Biochemist: The target is an antibiotic biosynthesis monooxygenase from Bacillales, possibly one domain of it: MFISQACFEGDKIIEHKIITKLQKTMKETIDVEGLLSTDCWLKENKDRVEYVFVAKWKSKDHFKKWVSREEHVEEHKEMNKQKKQGSQEEVKINKTLRQYELVDLSSL

The starting binder is a nanobody: QVQLVESGGALVQPGGSLRLSCAASGFTFPIYVSRWYRQAPGKEREWVAGMLNINGQTSYEDSVKGRFTISRDDARNTVYLQMNSLKPEDTAVYYCNVTAEKQYWGQGTQVTVSS

In silico complex, binder last:
Amino acid sequence: MFISQACFEGDKIIEHKIITKLQKTMKETIDVEGLLSTDCWLKENKDRVEYVFVAKWKSKDHFKKWVSREEHVEEHKEMNKQKKQGSQEEVKINKTLRQYELVDLSSL
Amino acid sequence: QVQLVESGGALVQPGGSLRLSCAASGFTFPIYVSRWYRQAPGKEREWVAGMLNINGQTSYEDSVKGRFTISRDDARNTVYLQMNSLKPEDTAVYYCNVTAEKQYWGQGTQVTVSS
């Protein structure tokens, strides 16, 4: 069993962009093979938000197959958007991906 | 026409309670996050409370935690701020803020806590 976390952090001014991305991710995880469950967590401060999309996978291979496709598509989309806008002062979404294996505490 | 209308601001004595309302209308996109801010005279606007609409998760600024409660009535498309144990330092204009396809602000409602 394998856990993935996609963390999106940024200024509240661009929160709608983060939420739009999370909604797209939720739609793209419908009926994904090996996906067992998803959750979304929020940490909120005065000016910043951090959303964490958490997915539980049957195996690391199911996760690798999914993340390779989704990250590539999103990376290409974001690069094209930035190039077209040419903005140097655009508020940025900080994206971090973290991966964990299940530990059976009863077996330690 | 998108509108946020706050109401319920009043003059109250220290230790009193108020419930603020923020009625949303004219939205063509879902409201994802609802928040309350306040601005005291001569001070910067500060965040007070927030709620993520999809799961109801709430968060509060430290000085109001345990005294204020944010909630929502989906049927009325209205967000509330229940304010208990009010103090003079809670005196401010309270603003509703929501995140839909962008951020929207209400016009504010005055809360005054004075003896």

Where is the site?

Structural biologist: It spans the target's helical residues between Glu15 and Met26, strand residues Asp39 to Leu42, Glu44, Val49 and Tyr51, and loop residues Lys12, Asn45 and Lys46. Numbering is sequential along each chain, not by an antibody scheme. All structures and changes in binding here are computed, not measured.

Biochemist: Trial 1 changes the binder's Leu52 to Gln, in CDR2. What happens?

Structural biologist: It ranks worse than the start, which is kept. A hydrophobic side chain becomes polar, but neither design has a reliable placement on the target, so contacts cannot explain the result.

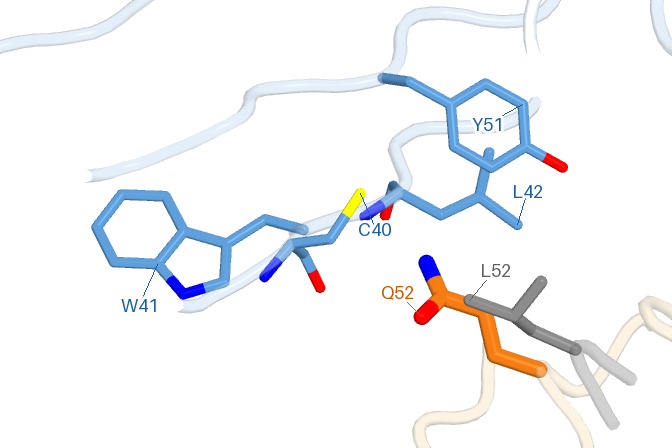
Leu52 to Gln, with the old side chain gray, the new one orange, and target Cys40, Trp41, Leu42 and Tyr51 blue. Each close-up shows one of several predicted models, with close polar atoms joined by dashes; a bond that most other predictions lack is treated as absent in the text.

Biochemist: And trial 2, Ala100 to Thr in CDR3?

Structural biologist: The edit is predicted to be tolerated, with no real gain, and is not kept. The binder's placement remains uncertain.

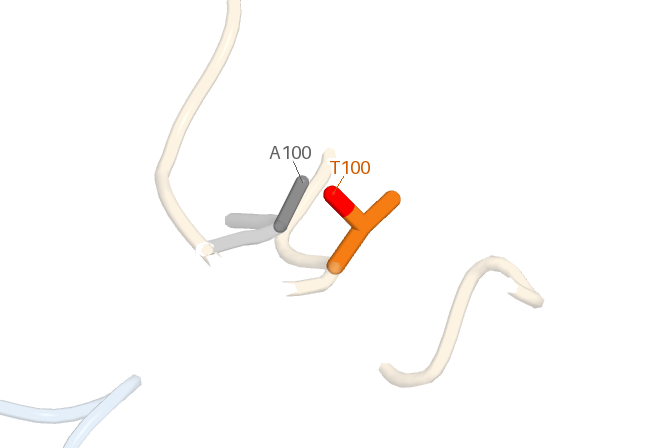
Ala100 to Thr, with no target residue near enough to draw.

Biochemist: Trial 3 combines Ile54 to Met and Ser59 to Ala in CDR2 with Glu101 to Lys in CDR3.

Structural biologist: It ranks about level with the start, which stays. Even with a charge reversed, no clear binding arrangement emerges.

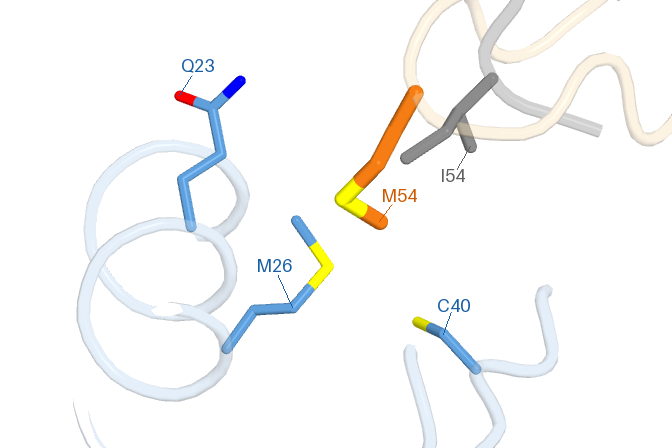
Ile54 to Met, with target Gln23, Met26 and Cys40.

Biochemist: What about trial 4, with Tyr32 to Glu, Val33 to Phe and Arg35 to Tyr in CDR1?

Structural biologist: Together they are predicted to diminish binding, and are dropped. The loop becomes more negative, but there is no dependable interface to interpret.

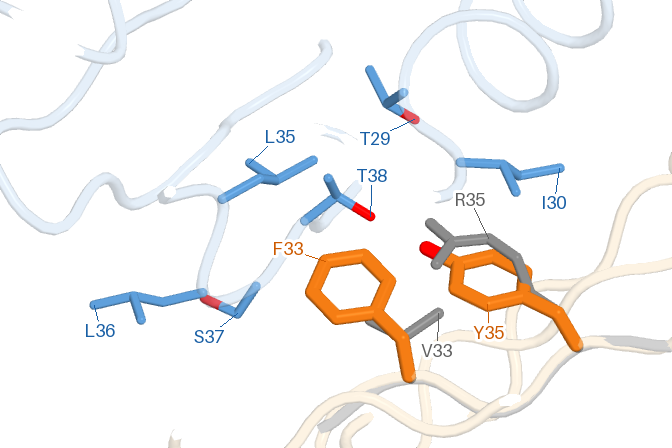
Arg35 to Tyr and Val33 to Phe, with the old binder laid onto the new pose near target Thr29, Ile30 and Leu35 to Thr38.

Biochemist: Trial 5 changes Tyr32 to Phe alone.

Structural biologist: This is expected to enhance affinity, giving the best design so far. The binder now has a credible pose, with its Phe32 against target Ile19, Leu22, Gln23 and Tyr51. Only a hydroxyl is removed, so this largely hydrophobic patch probably suits a ring with no polar group to bury.

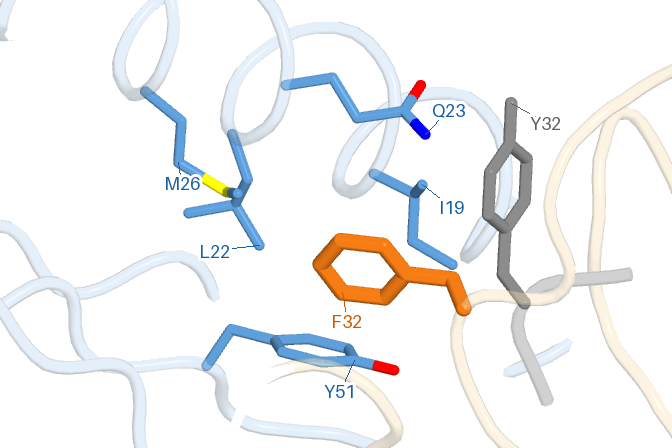
Tyr32 to Phe, with target Ile19, Leu22, Gln23, Met26 and Tyr51.

Biochemist: From there, trial 6 makes Phe32 to Trp, Leu52 to Val and, also in CDR2, Gln57 to Trp.

Structural biologist: It ranks far lower, and the pose becomes unreliable. Beforehand, binder Leu52 rests on target Cys40 and Trp41, while binder Gln57 meets that tryptophan and hydrogen bonds to the target's Leu42 backbone. Two bulkier residues and a shorter one may spoil the fit, but none can be singled out.

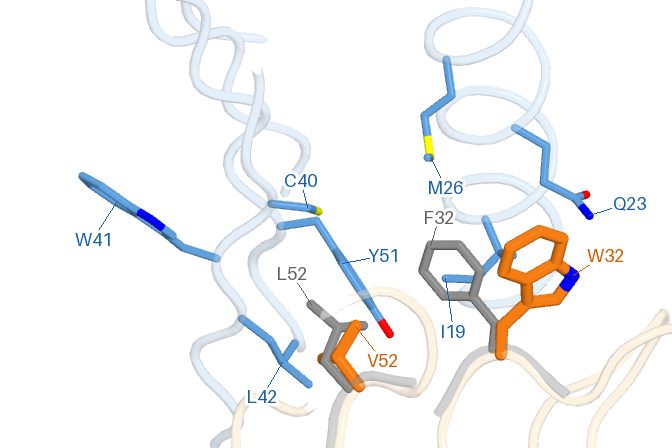
Phe32 to Trp and Leu52 to Val, with target Ile19, Gln23, Cys40 and Trp41.

Biochemist: Trial 7 has Pro30 to Ala in CDR1, Leu52 to Tyr and Ser59 to Ile.

Structural biologist: The set is predicted to be very damaging, leaving no trustworthy pose. Binder Pro30 and Ser59 only graze target Gln23 and Glu44, respectively. Replacing the more engaged Leu52 is a plausible cause, though not isolated.

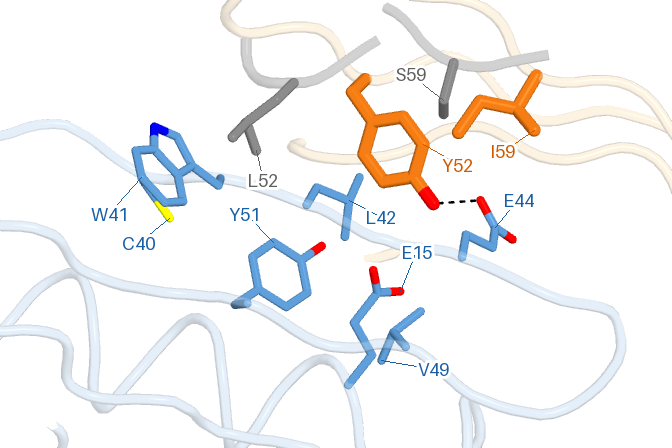
Leu52 to Tyr and Ser59 to Ile, with target Cys40, Trp41, Leu42 and Glu44.

Biochemist: How does trial 8 fare, with Pro30 to Ile, Asn53 to Ser and Gln57 to Asn?

Structural biologist: It ranks higher, and all three edits carry forward. Binder Asn57 keeps the bond to the target's Leu42 backbone but leaves Trp41. Binder Ile30 brushes target Gln23 and Met26, while Ser53, in CDR2, makes no lasting contact.

CDR1 also shifts its grip. Its Ile31 gains packing against target Ile19 and Leu22 and a backbone hydrogen bond to Gln23, as its Phe32 loses target Ile19, Gln23 and Tyr51. Removing the rigid proline may permit this.

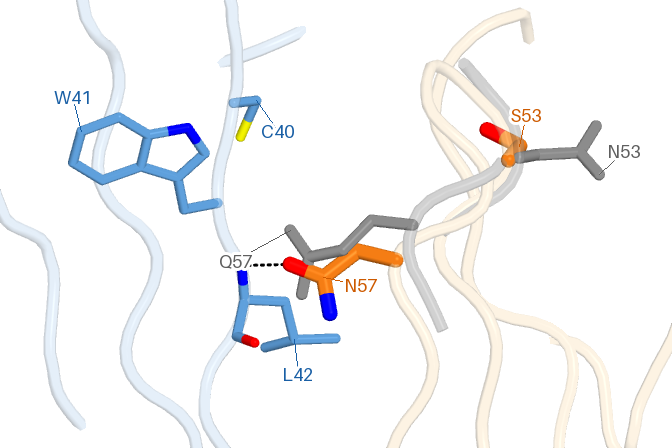
Gln57 to Asn and Asn53 to Ser, with target Cys40, Trp41 and Leu42.

Biochemist: Trial 9 is Thr99 to Tyr, in CDR3.

Structural biologist: That is expected to reduce affinity. Both side chains lie against target Glu15, His16 and Ile19. Binder Ile31 loses its packing with target Ile19, but the contacts offer no firm explanation.

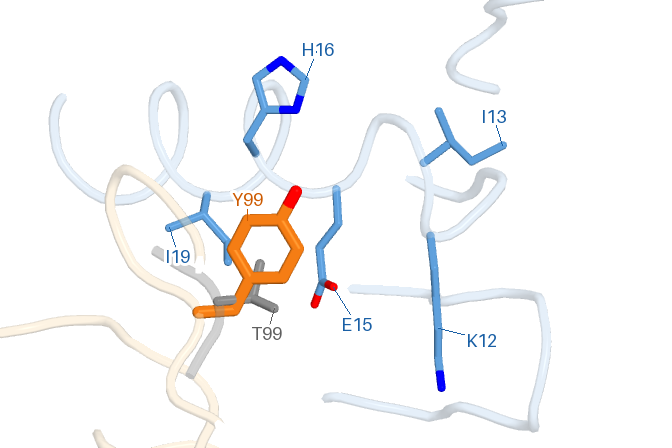
Thr99 to Tyr, with target Lys12, Glu15, His16 and Ile19.

Biochemist: And trial 10, Val33 to Glu with Ala100 to Pro and Gln103 to Asp in CDR3?

Structural biologist: It ranks far worse, with no convincing placement. Binder Val33 otherwise sits against target Leu42, where a charge could be costly. Proline might also distort CDR3, whose Ala100 skims target His16 and Ile19 and whose Gln103 skims target Lys12.

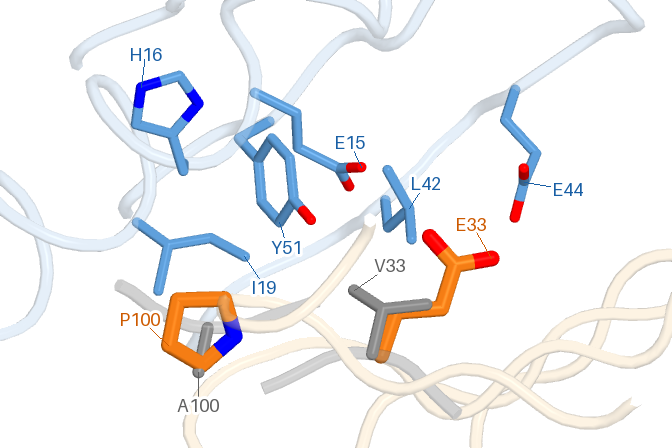
Val33 to Glu and Ala100 to Pro, laid onto the earlier design's pose near target His16, Ile19, Leu42 and Glu44.

Biochemist: Trial 11 makes Ile30 to Pro, Asn57 to Gln and, in CDR3, Lys102 to Gly.

Structural biologist: These are predicted to diminish binding sharply. Binder Ile31 loses its packing and its bond to target Gln23, Gln57 lacks the bond to target Leu42, and Gly102 loses a light touch on target His16. New contacts apparently cannot compensate: binder Phe32 meets target Ile19, binder Tyr37 hydrogen bonds to target Lys12, and the binder's Glu44 forms a salt bridge with target Lys46.

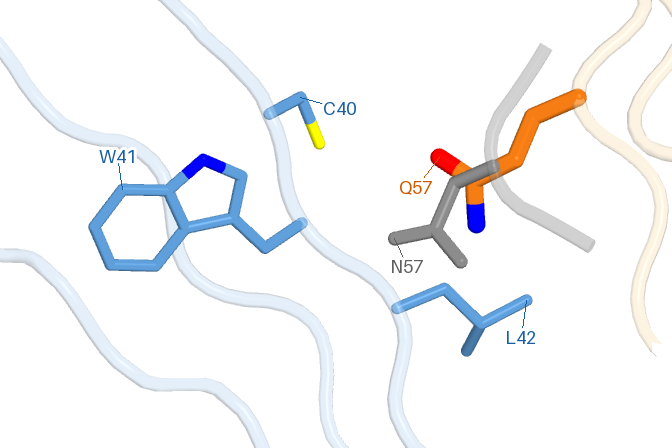
Asn57 to Gln, with target Cys40, Trp41 and Leu42.

Biochemist: What does Val33 to Thr do in trial 12?

Structural biologist: It ranks far lower, and the pose is no longer dependable. Threonine has nearly valine's shape, with a hydroxyl replacing a methyl. That suggests the contact with target Leu42 needs a nonpolar side chain.

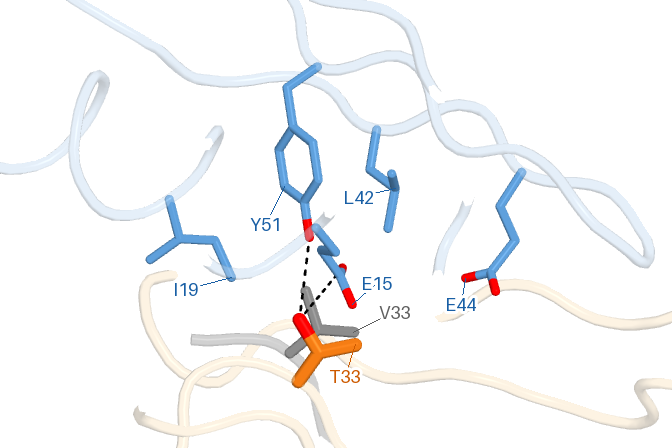
Val33 to Thr, with target Glu15, Ile19, Leu42, Glu44 and Tyr51.

Biochemist: Trial 13 combines Val33 to Ile with Asn55 to Ala and Ser59 to Thr in CDR2.

Structural biologist: They are predicted to be tolerated, ranking about the same, and are not kept. Binder Ile33 makes only light contacts, and Ala55 loses a hydrogen bond to the target's Cys40 backbone. Binder Thr59 keeps serine's bond to target Glu44 and adds packing there and on Leu42, while binder Leu52 gains target Tyr51. Gains and losses may cancel.

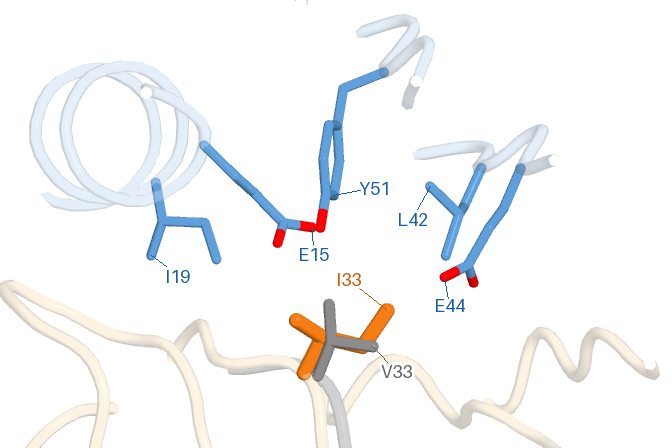
Val33 to Ile, with target Glu15, Ile19, Leu42, Glu44 and Tyr51.

Biochemist: Trial 14 has Phe29 to Tyr in CDR1, Ile30 to Pro and Lys102 to Gly.

Structural biologist: This is expected to reduce affinity greatly. Binder positions 29 and 30 lose their slight contact with target Gln23. Binder Ile31 again gives up its packing and hydrogen bond, while Phe32 settles against target Ile19, Leu22 and Gln23. The resemblance to trial 11 points toward Pro30, but both variants also carry Gly102.

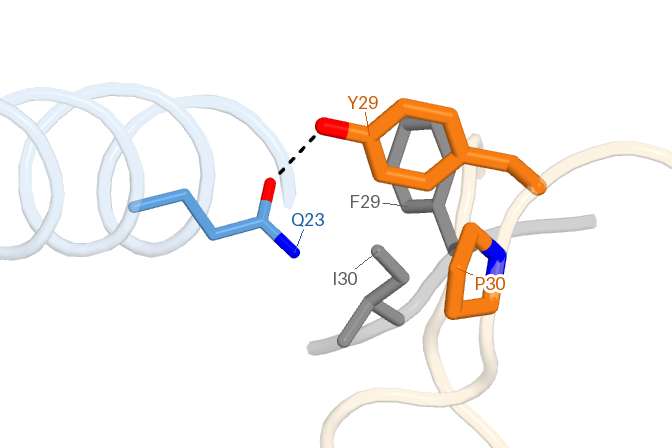
Phe29 to Tyr and Ile30 to Pro, with the old binder laid onto the new pose near target Gln23.

Biochemist: And Thr99 to Ile, in trial 15?

Structural biologist: The ranking is essentially unchanged, so threonine stays. Isoleucine covers the same target residues, Glu15, His16 and Ile19, suggesting that the hydroxyl contributes little here.

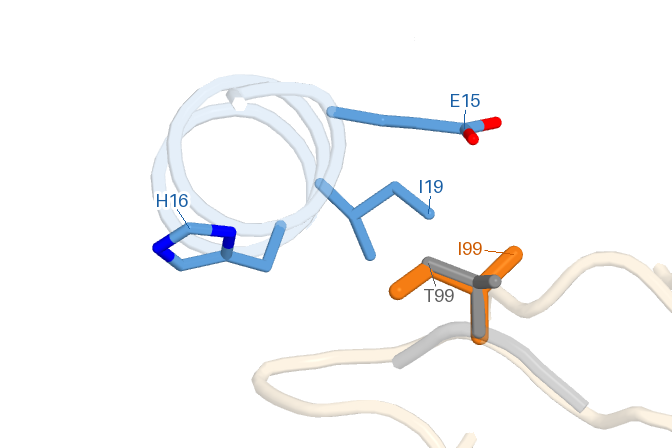
Thr99 to Ile, with target Glu15, His16 and Ile19.

Biochemist: Trial 16 makes Phe29 to Ile, Leu52 to Val and Asn57 to Tyr.

Structural biologist: The combination is predicted to be severely damaging, and the binder cannot be placed with confidence. In the best design so far, Leu52 leans on target Leu42 and Asn57 bonds to its backbone. Changing both may release that strand, although the edits are not separated.

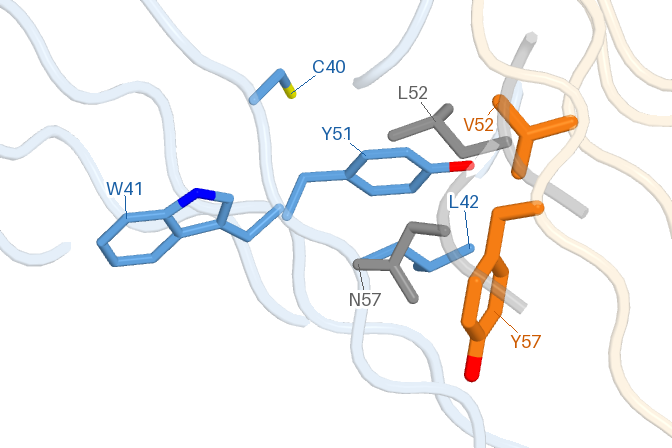
Leu52 to Val and Asn57 to Tyr, with target Cys40, Trp41, Leu42 and Tyr51.

Biochemist: What about Thr99 to Arg, in trial 17?

Structural biologist: It is predicted to boost binding and is kept. Binder Arg99 lies along target Glu15 and Ile19 and forms a salt bridge with that glutamate. Pairing opposite charges plausibly outweighs the losses: packing on target His16, binder Ile31's contact with target Ile19, and binder Ser59's bond to target Glu44.

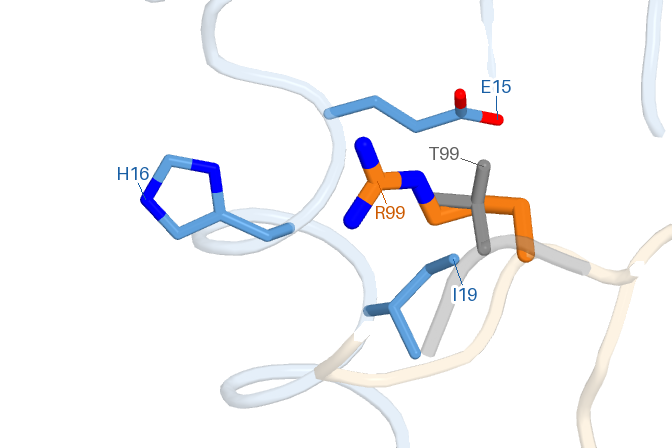
Thr99 to Arg, with target Glu15, His16 and Ile19.

Biochemist: Trial 18 is Ala100 to Gly.

Structural biologist: It ranks worse, so alanine stays. Glycine still grazes target Ile19 but no longer His16, and binder Ile31 loses its backbone bond to target Gln23. A more flexible loop might be responsible.

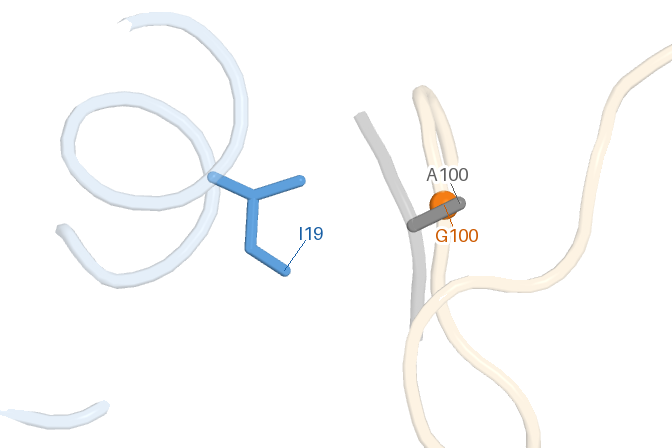
Ala100 to Gly, with target Ile19.

Biochemist: Trial 19 combines Phe29 to Trp, Gly56 to Ser in CDR2, and Ala100 to Gly.

Structural biologist: It ranks better, and all three are kept. Binder Trp29 now brushes target Gln23, which also gains a hydrogen bond from the binder's Ile30 backbone. Ser56 has no steady partner, and Gly100 skims target His16 and Ile19. Binder Ile31 and Leu52 lose packing on target Leu22 and Leu42, respectively, and Arg99 loses its salt bridge, so contacts only partly explain the gain. Since Gly100 alone ranks worse, one or both companions probably offset it or alter its effect.

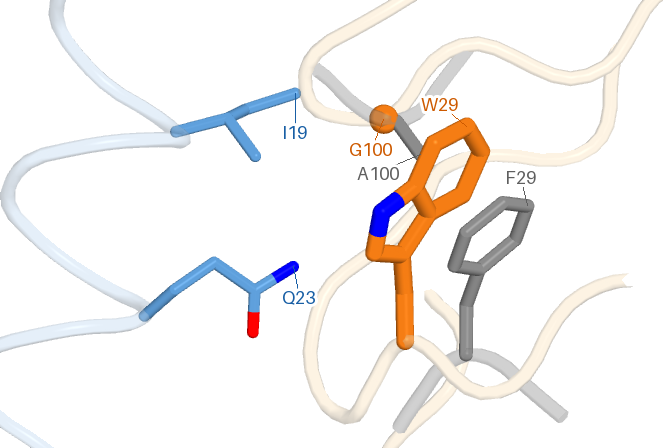
Ala100 to Gly and Phe29 to Trp, with target Ile19 and Gln23.

Biochemist: Which design is best overall?

Structural biologist: The one from trial 19, carrying Trp29, Ile30, Phe32, Ser53, Ser56, Asn57, Arg99 and Gly100. It ranks far higher than the start, with moderate confidence in its predicted interface. Its sequence is: QVQLVESGGALVQPGGSLRLSCAASGFTWIIFVSRWYRQAPGKEREWVAGMLSINSNTSYEDSVKGRFTISRDDARNTVYLQMNSLKPEDTAVYYCNVRGEKQYWGQGTQVTVSS

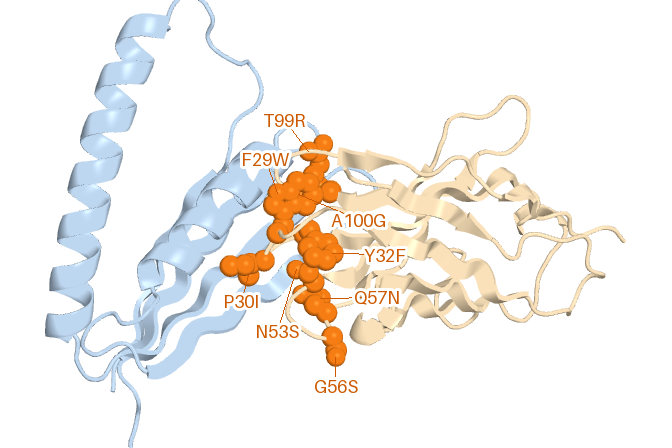
The final complex, with the target pale blue, the binder pale orange, and side chains that differ from the start as orange spheres.

Biochemist: So what does this target want from a binder?

Structural biologist: The predictions favor holding its helix and strand together. On the helix, the backbones of binder Ile30 and Ile31 hydrogen bond to target Gln23, and Ile31 also covers target Met26. Binder Arg99 lies against target Glu15 and Ile19, and binder Glu101 against target Thr20 and Gln23. Arginine is preferred at 99, though its salt bridge does not persist. Phenylalanine is preferred to tyrosine at 32, though it is not a main final contact.

On the strand side, they favor aliphatic residues: binder Val33 against target Leu42 and Tyr51, Leu52 against target Cys40 and Trp41, and Ile54 against target Cys40. The short amides of binder Asn55 and Asn57 bond to the target's backbone at Cys40 and Leu42. Binder Arg35 pairs with target Glu15 and Glu44, despite the like charge of target Lys12 nearby, and framework Trp47 covers target Glu44 to Lys46.

They disfavor a polar residue at binder position 33, tyrosine at 99, and glycine at 100 on its own. Replacing Leu52 or restoring Pro30 also looks unfavorable, though that evidence comes mostly from combined edits.